The starting design is a 94-residue minibinder against an SRPBCC family protein from Candidatus Lokiarchaeota, whose sequence here may be a single domain of that protein.

Target sequence: MQIKVRCIVPKLEKKIELNAPVEKIYGILNDFMILPRWNITVNGIEEEKPGTYQINSTVGDIVNVVIEDVPNERMTSRQENSPMLEIGYIFEPKGDSTVVTLWTEFELEDQRSVLEMAADLFLKSLKVYVNYLESGGVPEDYVKKFNKIRKA

Starting design: RRRRRRRELLRRLRRLLQFLRLFRFLMRVLTEELDELAENRAASAASSSFDDDDDASADSDEDEARSLRRKLRILSPLYRAFLFEEEELRRRRR

Predicted complex (target, then binder):
């Protein structure tokens, strides 16, 4: 009897075009300590050791471990206590703009539609912050949307 | 053996509850975005002409609202299905 081990992990990806150069976009995403500033799903973050972060998210506490970091090209993290097993970014420069591909590998196929929508919100949250910066906004003055959304 | 089965059921329930929290968060955010778009349109109509770019912005806002409403329509039956799964897991644990 052949055991059908699920070696195929469900994967999804979403793209967004951001109105800033790749170095700026990579710099924002690589600076994990500012996630609570712009990311509507993150309430707090602590670095336990280099590349390992405890994230207080709207869905609970998760651990993010950076496992690949190629500046301005791609970045990959493994997650613990999360619906997502891995999360990553691919950066494509497009003149003064950047196309970011957010991809994730996740455990359960029936969660796909919800995770796709969460990814869309994640990318939109980033785009709003980038647009704020590109219009001359002071990073420390930024007030993210849905700041009053609480864990339900 | 029963202890192992209980631990496995608890693990499955914990992950489902985490996912349901994501569901509720997502639905709340989408609803808030729709409400904000409606408020912005009302404010723009009342003040008129402060922003000559409003036509392009209004078209983008309407497309965004349509997308948000579609997402909520998709989420509602899925949320109910996962709630039913939660009830089944709790019943099996007892």
């Amino acid at each position: 009897m052949q055991i059908k081990v699920r070696c195929i992990v469900p994967k999804l990806e979403k793209k967004i075009e951001l109105n800033a150069p790749v170095e700026k976009i990579y710099g924002i995403l690589n600076d994990f300590m500012i996630l609570p500033r712009w990311n509507i799903t993150v309430n707090g973050i602590e670095e336990e050791k280099p590349g390992t972060y405890q994230i207080n998210s709207t869905v609970g506490d998760i651990v993010n471990v950076v496992i690949e970091d190629v500046p301005n090209e791609r970045m990959t993290s493994r997650q613990e206590n999360s619906p997502m097993l891995e999360i990553g970014y691919i950066f494509e420069p497009k003149g003064d703009s950047t196309v970011v591909t957010l991809w994730t590998e996740f455990e359960l196929e029936d969660q796909r539609s919800v995770l796709e929508m969460a990814a869309d919100l994640f990318l939109k949250s980033l785009k709003v912050y980038v647009n704020y910066l590109e219009s001359g906004g002071v990073p420390e003055d930024y007030v993210k949307k849905f700041n009053k959304i609480r864990k339900a | 053996r029963r202890r192992r089965r209980r631990r496995e059921l608890l693990r499955r329930l914990r992950r489902l509850l985490q996912f349901l929290r994501l569901f509720r968060f997502l639905m709340r955010v989408l609803t808030e975005e729709l409400d904000e778009l409606a408020e912005n349109r009302a404010a723009s109509a009342a003040s008129s002409s402060f922003d000559d770019d409003d036509d392009a912005s209004a078209d983008s806002d309407e497309d965004e609202a349509r997308s948000l409403r579609r997402k909520l329509r998709i989420l509602s039956p899925l949320y109910r299905a996962f709630l039913f799964e939660e009830e089944e897991l709790r019943r099996r644990r007892r």

Two binder helices meet the target, and helix 1 makes most of the contacts. Near its start, R14 and Q18 hydrogen bond to the target's loop residue N81. In its middle, F19, L22, F23, L26 and V29 lie along a target helix bearing V114, M117, A118 and L121, while the binder's F25 reaches toward the target's I40, T41, T58 and I149. Farther along, the binder's E32 rests against the target's F146, and its E33 and E36 form salt bridges with the target's K124 and K145. Helix 2 runs alongside, with K71, I74 and L75 gathered around the target's M117.

All structures here, and every gain, loss or tie, are computed rather than measured.

## Round 1: position 32

Changing E to P at position 32 makes the design far less likely to bind, by the model. The binder's E32 sits in helix 1 against the target's F146. With proline there, the model cannot place the binder reliably, so there are no new contacts to compare. Proline lacks the backbone NH needed for helical hydrogen bonding and probably distorts the main binding helix. The starting design stays.

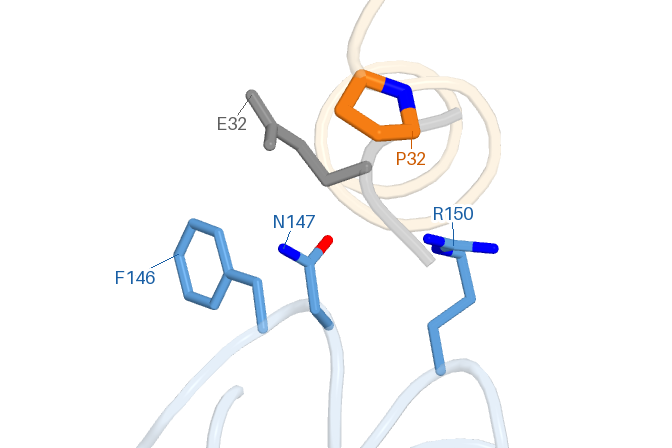
E to P at position 32 beside the target's F146, N147 and R150, with the old side chain gray, the new one orange and target residues blue, as in the other close-ups. Each close-up shows one of several predicted models, with close polar atoms joined by dashes; the text follows the consensus of the predictions, so the two can differ.

## Round 2: position 25

With F to A at position 25, the modelled interface deteriorates sharply. The original ring extends from helix 1 to the target's loop residues I40, T41 and T58 and to its helical I149. The alanine variant yields no trustworthy bound structure. A methyl group cannot span that space, which suggests that the ring serves as an anchor. The mutation is dropped.

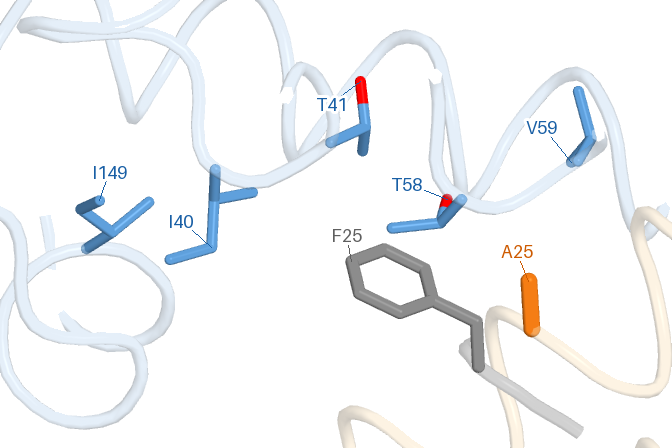
F to A at position 25, shown with the target's I40, T41, T58, V59 and I149.

## Round 3: position 26

Replacing L with M at position 26 leaves the design about level in silico. The leucine, in the middle of helix 1, touches the target's V114, M117, A118 and L121. Methionine keeps all but V114, which the binder's L75 picks up, and the binder's E85 no longer sits near the like-charged target residue D110. One flexible nonpolar side chain seems able to stand in for another here. With no clear gain, leucine stays.

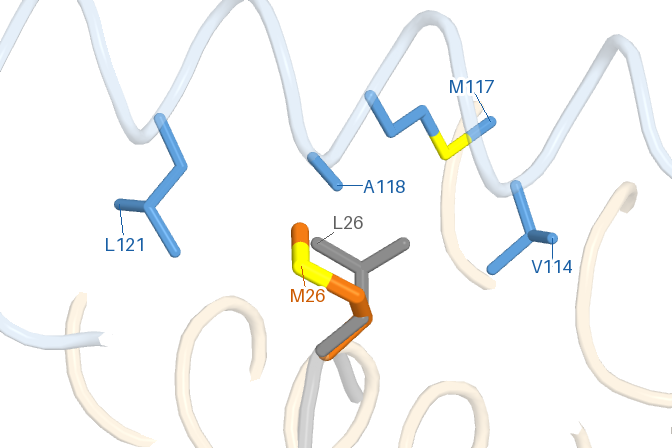
L to M at position 26, with the target's V114, M117, A118 and L121.

## Round 4: position 18

The Q to I mutation at position 18 is expected to give a much stronger binder. Glutamine, in helix 1, lies against the target's V59 and P83 and hydrogen bonds to the backbone of N81. Isoleucine gives up that bond and settles along the target loop of N81, S82 and P83.

New polar contacts appear around it. The binder's R11 forms a salt bridge with the target's E107, and its R15 and R21 hydrogen bond to the backbone of the target's S82 and V59, respectively. A compact nonpolar side chain may seat this end of the helix better, bringing the arginines within reach of partners. This variant becomes the best design so far, and later rounds carry I18.

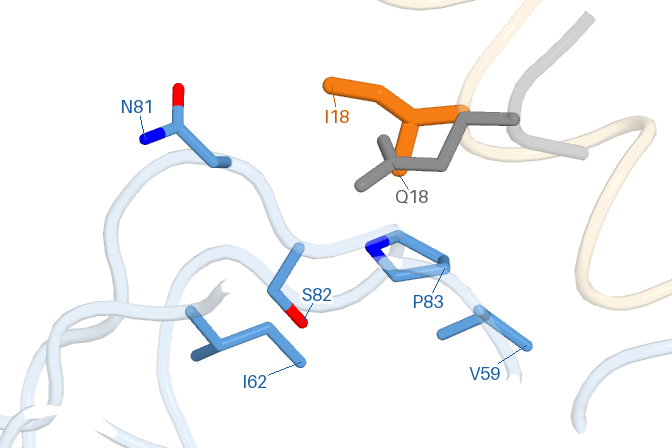
Q to I at position 18, among the target's V59, I62, N81, S82 and P83.

## Round 5: position 45

A to E at position 45 brings no real change in the modelled interaction. This helix 1 position makes no lasting contact with the target as either alanine or glutamate, so the added charge presumably faces solvent. The best design so far keeps its alanine.

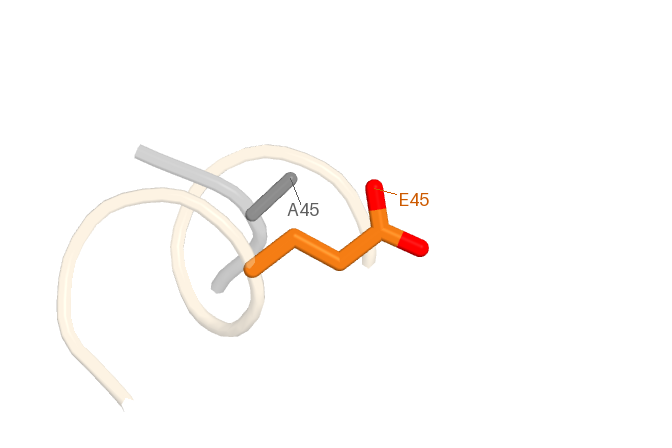
A to E at position 45, with no target residue near enough to be drawn.

## Round 6: position 19

Swapping F for E at position 19 gives a design that underperforms badly in silico. The phenylalanine on helix 1 covers the target's Q111, V114 and L115. Glutamate still touches Q111 and hydrogen bonds to it, but leaves the nonpolar residues and brings a negative charge close to the target's D110.

The binder's R11, R14 and R15 also lose their polar links to the target's E107, N81 and S82. New contacts from the binder's R15 to the target's L108, and from L26 to the target's L121, do not compensate. Lost hydrophobic burial and charge repulsion probably both contribute, and F19 is retained.

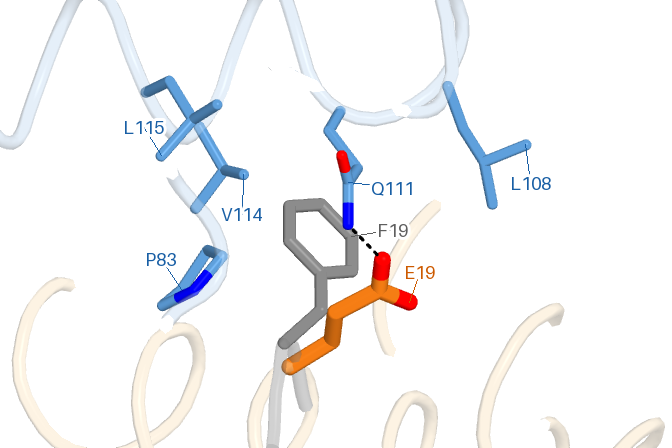
F to E at position 19, with the target's P83, L108, Q111, V114 and L115.

## Round 7: position 21

The modelled interaction gets much weaker with R to Y at position 21. From helix 1, arginine both leans on the target's V59 and hydrogen bonds to its backbone. Tyrosine keeps only the nonpolar contact. The polar links from the binder's R11, R14 and R15 disappear too, although R15 still touches the target's E107 and the binder's E33 gains a salt bridge with the target's K145. A rigid ring may be unable to reach the backbone as arginine does, letting the helix shift. R21 stays.

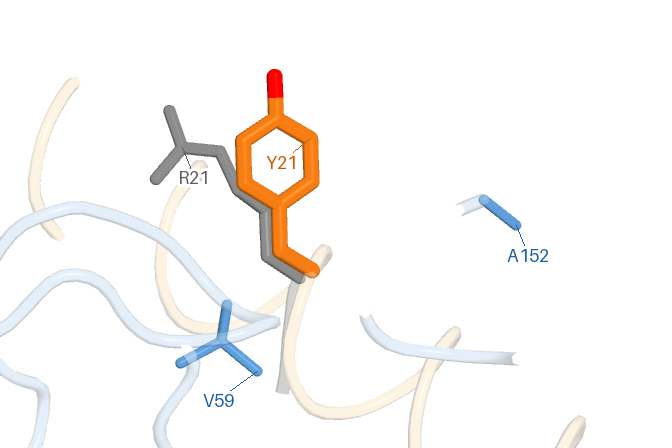
R to Y at position 21, near the target's V59 and A152.

## Round 8: position 26

By the model, L to R at position 26 leaves the design much less likely to bind. In the best design so far, this leucine rests on the target's V114 and M117. With arginine, no dependable binding arrangement emerges. Since methionine is tolerated, the likely problem is placing a bulky charged group against a nonpolar stretch of target helix. The mutation is set aside.

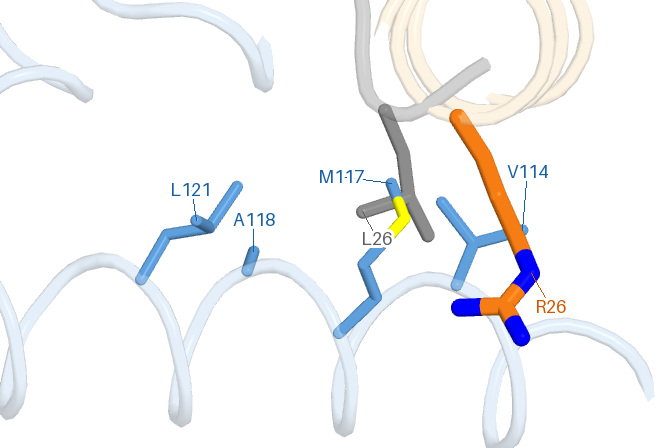
L to R at position 26, facing the target's V114, M117, A118 and L121.

## Round 9: position 23

F to W at position 23 causes a large deterioration in the modelled interface. Either ring touches the target's V114 from helix 1, so the visible differences lie elsewhere. The binder's R11, R14 and R15 lose their polar links, while R15 now simply rests against the target's N81 and S82, and the binder's I18 meets the target's G60. The larger ring may nudge the helix out of position, though its own contact does not explain the loss. Phenylalanine remains.

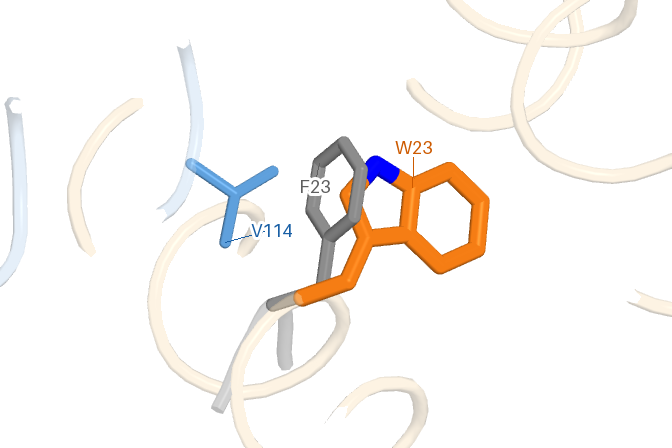
F to W at position 23, beside the target's V114.

## Round 10: position 32

With E to T at position 32, the design is expected to be a weaker binder. Glutamate lies against the target's F146, whereas threonine only grazes it, and the neighbouring binder residue E33 loses its own contact with that ring. Threonine is short and branched near the backbone, and it favors helices less than glutamate does. Together with the proline result, this suggests that the position needs both reach and good helix geometry. E32 is kept.

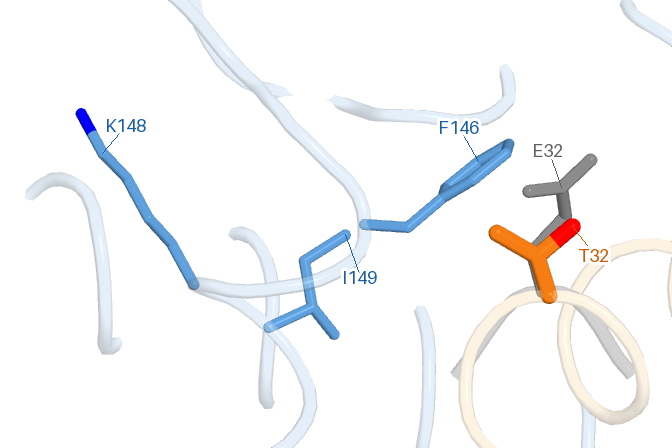
E to T at position 32, with the target's F146, K148 and I149.

## Round 11: position 14

A design with R to F at position 14 underperforms the best design so far in silico. Arginine, early in helix 1, hydrogen bonds to the target's N81. Phenylalanine touches the same residue but cannot make that bond, and a ring is probably a poorer partner for the polar amide. Arginine stays.

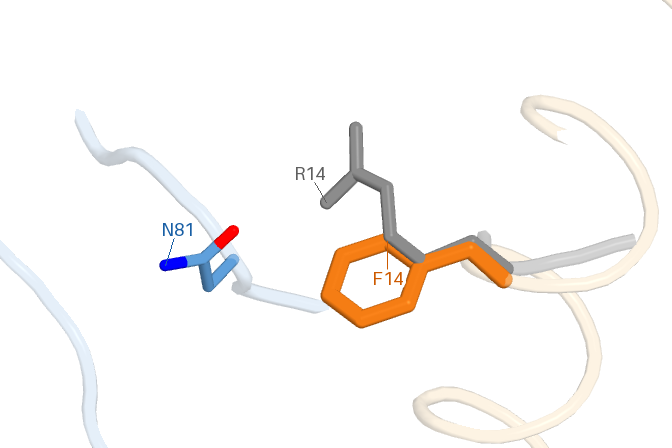
R to F at position 14, next to the target's N81.

## Round 12: position 71

Changing K to R at position 71 makes the modelled interaction far weaker. Both side chains extend from helix 2 to rest against the target's M117, and both are positively charged. The contacts offer no explanation for so large a drop from a conservative mutation. Lysine is retained.

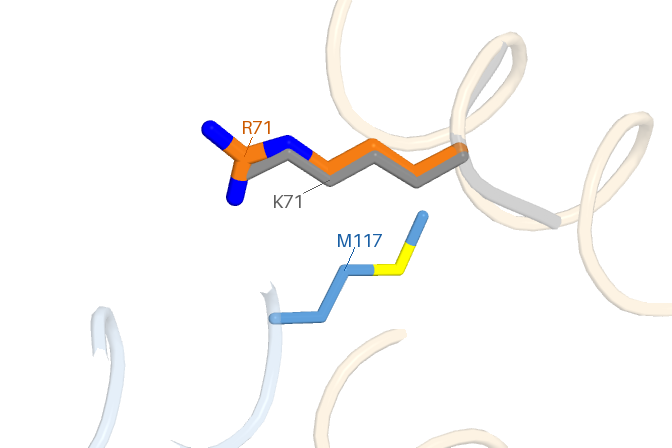
K to R at position 71, beside the target's M117.

## Round 13: position 15

The modelled interface deteriorates greatly on changing R to E at position 15. In the best design so far, this helix 1 arginine hydrogen bonds to the backbone of the target's S82 and forms a salt bridge with its E107. Glutamate loses both and puts a negative charge next to E107. Turning attraction into repulsion is the likely cause, and the mutation is not kept.

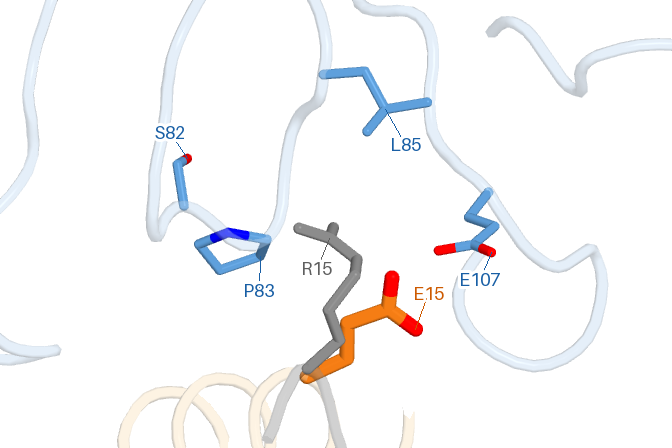
R to E at position 15, with the target's S82, P83, L85 and E107.

## Round 14: position 25

F to V at position 25 is expected to produce a much weaker binder. Where phenylalanine fits against the target's I40, T41, T58 and I149, valine only brushes T41, T58 and V59. Earlier in the helix, the binder's R11 loses its salt bridge to the target's E107, and its R15 and I18 lose their contacts with the target's S82. As with alanine, a small nonpolar side chain seems unable to fill the space and steady the helix. F25 stays.

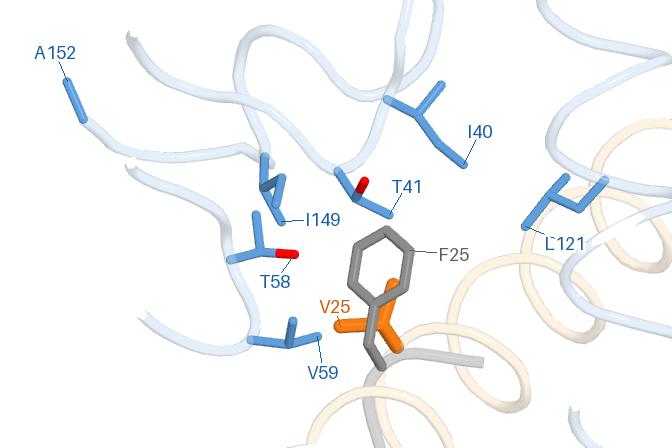
F to V at position 25, among the target's I40, T41, T58, V59, L121 and I149.

## Round 15: position 33

With E to F at position 33, the design outperforms the best design so far in silico. The glutamate on helix 1, which pairs with the target's K124 in the starting design, by this stage just rests against the target's F146. Phenylalanine keeps that contact and extends to the target's L121 and R150, while the binder's E36 gains a salt bridge with R150. The ring probably suits this largely nonpolar patch better than a carboxylate does. The mutation is kept.

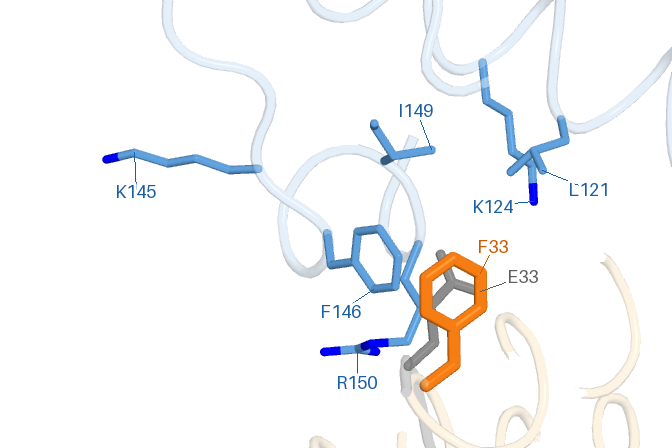
E to F at position 33, with the target's L121, K124, K145, F146, I149 and R150.

## The resulting design

The best design overall combines Q to I at position 18 with E to F at position 33. It is much more likely to bind than the starting design, by the model, and its interface is predicted with confidence.

Final design: RRRRRRRELLRRLRRLLIFLRLFRFLMRVLTEFLDELAENRAASAASSSFDDDDDASADSDEDEARSLRRKLRILSPLYRAFLFEEEELRRRRR

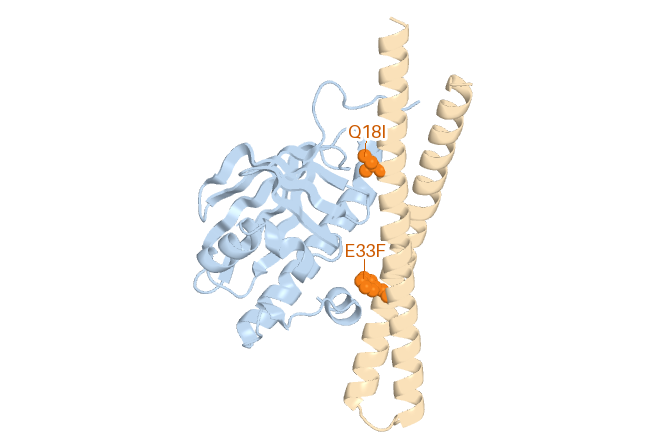
The whole final complex, with the target pale blue, the binder pale orange and the side chains that differ from the start as orange spheres.

## What this target wants

The predictions favor a long helix with a nonpolar central face. Binder positions 19, 22, 23, 26 and 29 cover the target helix from Q111 to L121, with phenylalanine preferred over glutamate at 19 and over tryptophan at 23. Position 26 accepts leucine or methionine, and position 25 needs a large side chain such as phenylalanine against the target's T41 and T58. The favored extensions of this face are isoleucine at 18, against the target loop from N81 to P83, and phenylalanine at 33, among the target's L121, F146 and R150.

Around that core, the models favor arginine at binder positions 15 and 21, which reach the target's E107 and loop backbone. Arginine also beats phenylalanine at 14, although its bond to the target's N81 is absent from the final model. Glutamate suits position 32, and lysine is preferred to arginine at 71. The binder's R11 pairs with the target's E107, and its E36 and E64 with the target's R150, but these positions remain untested, as do 22 and 29.

The predictions argue against negative charge facing the target's E107 or D110, arginine at binder position 26, small side chains at 25, and proline or threonine at 32.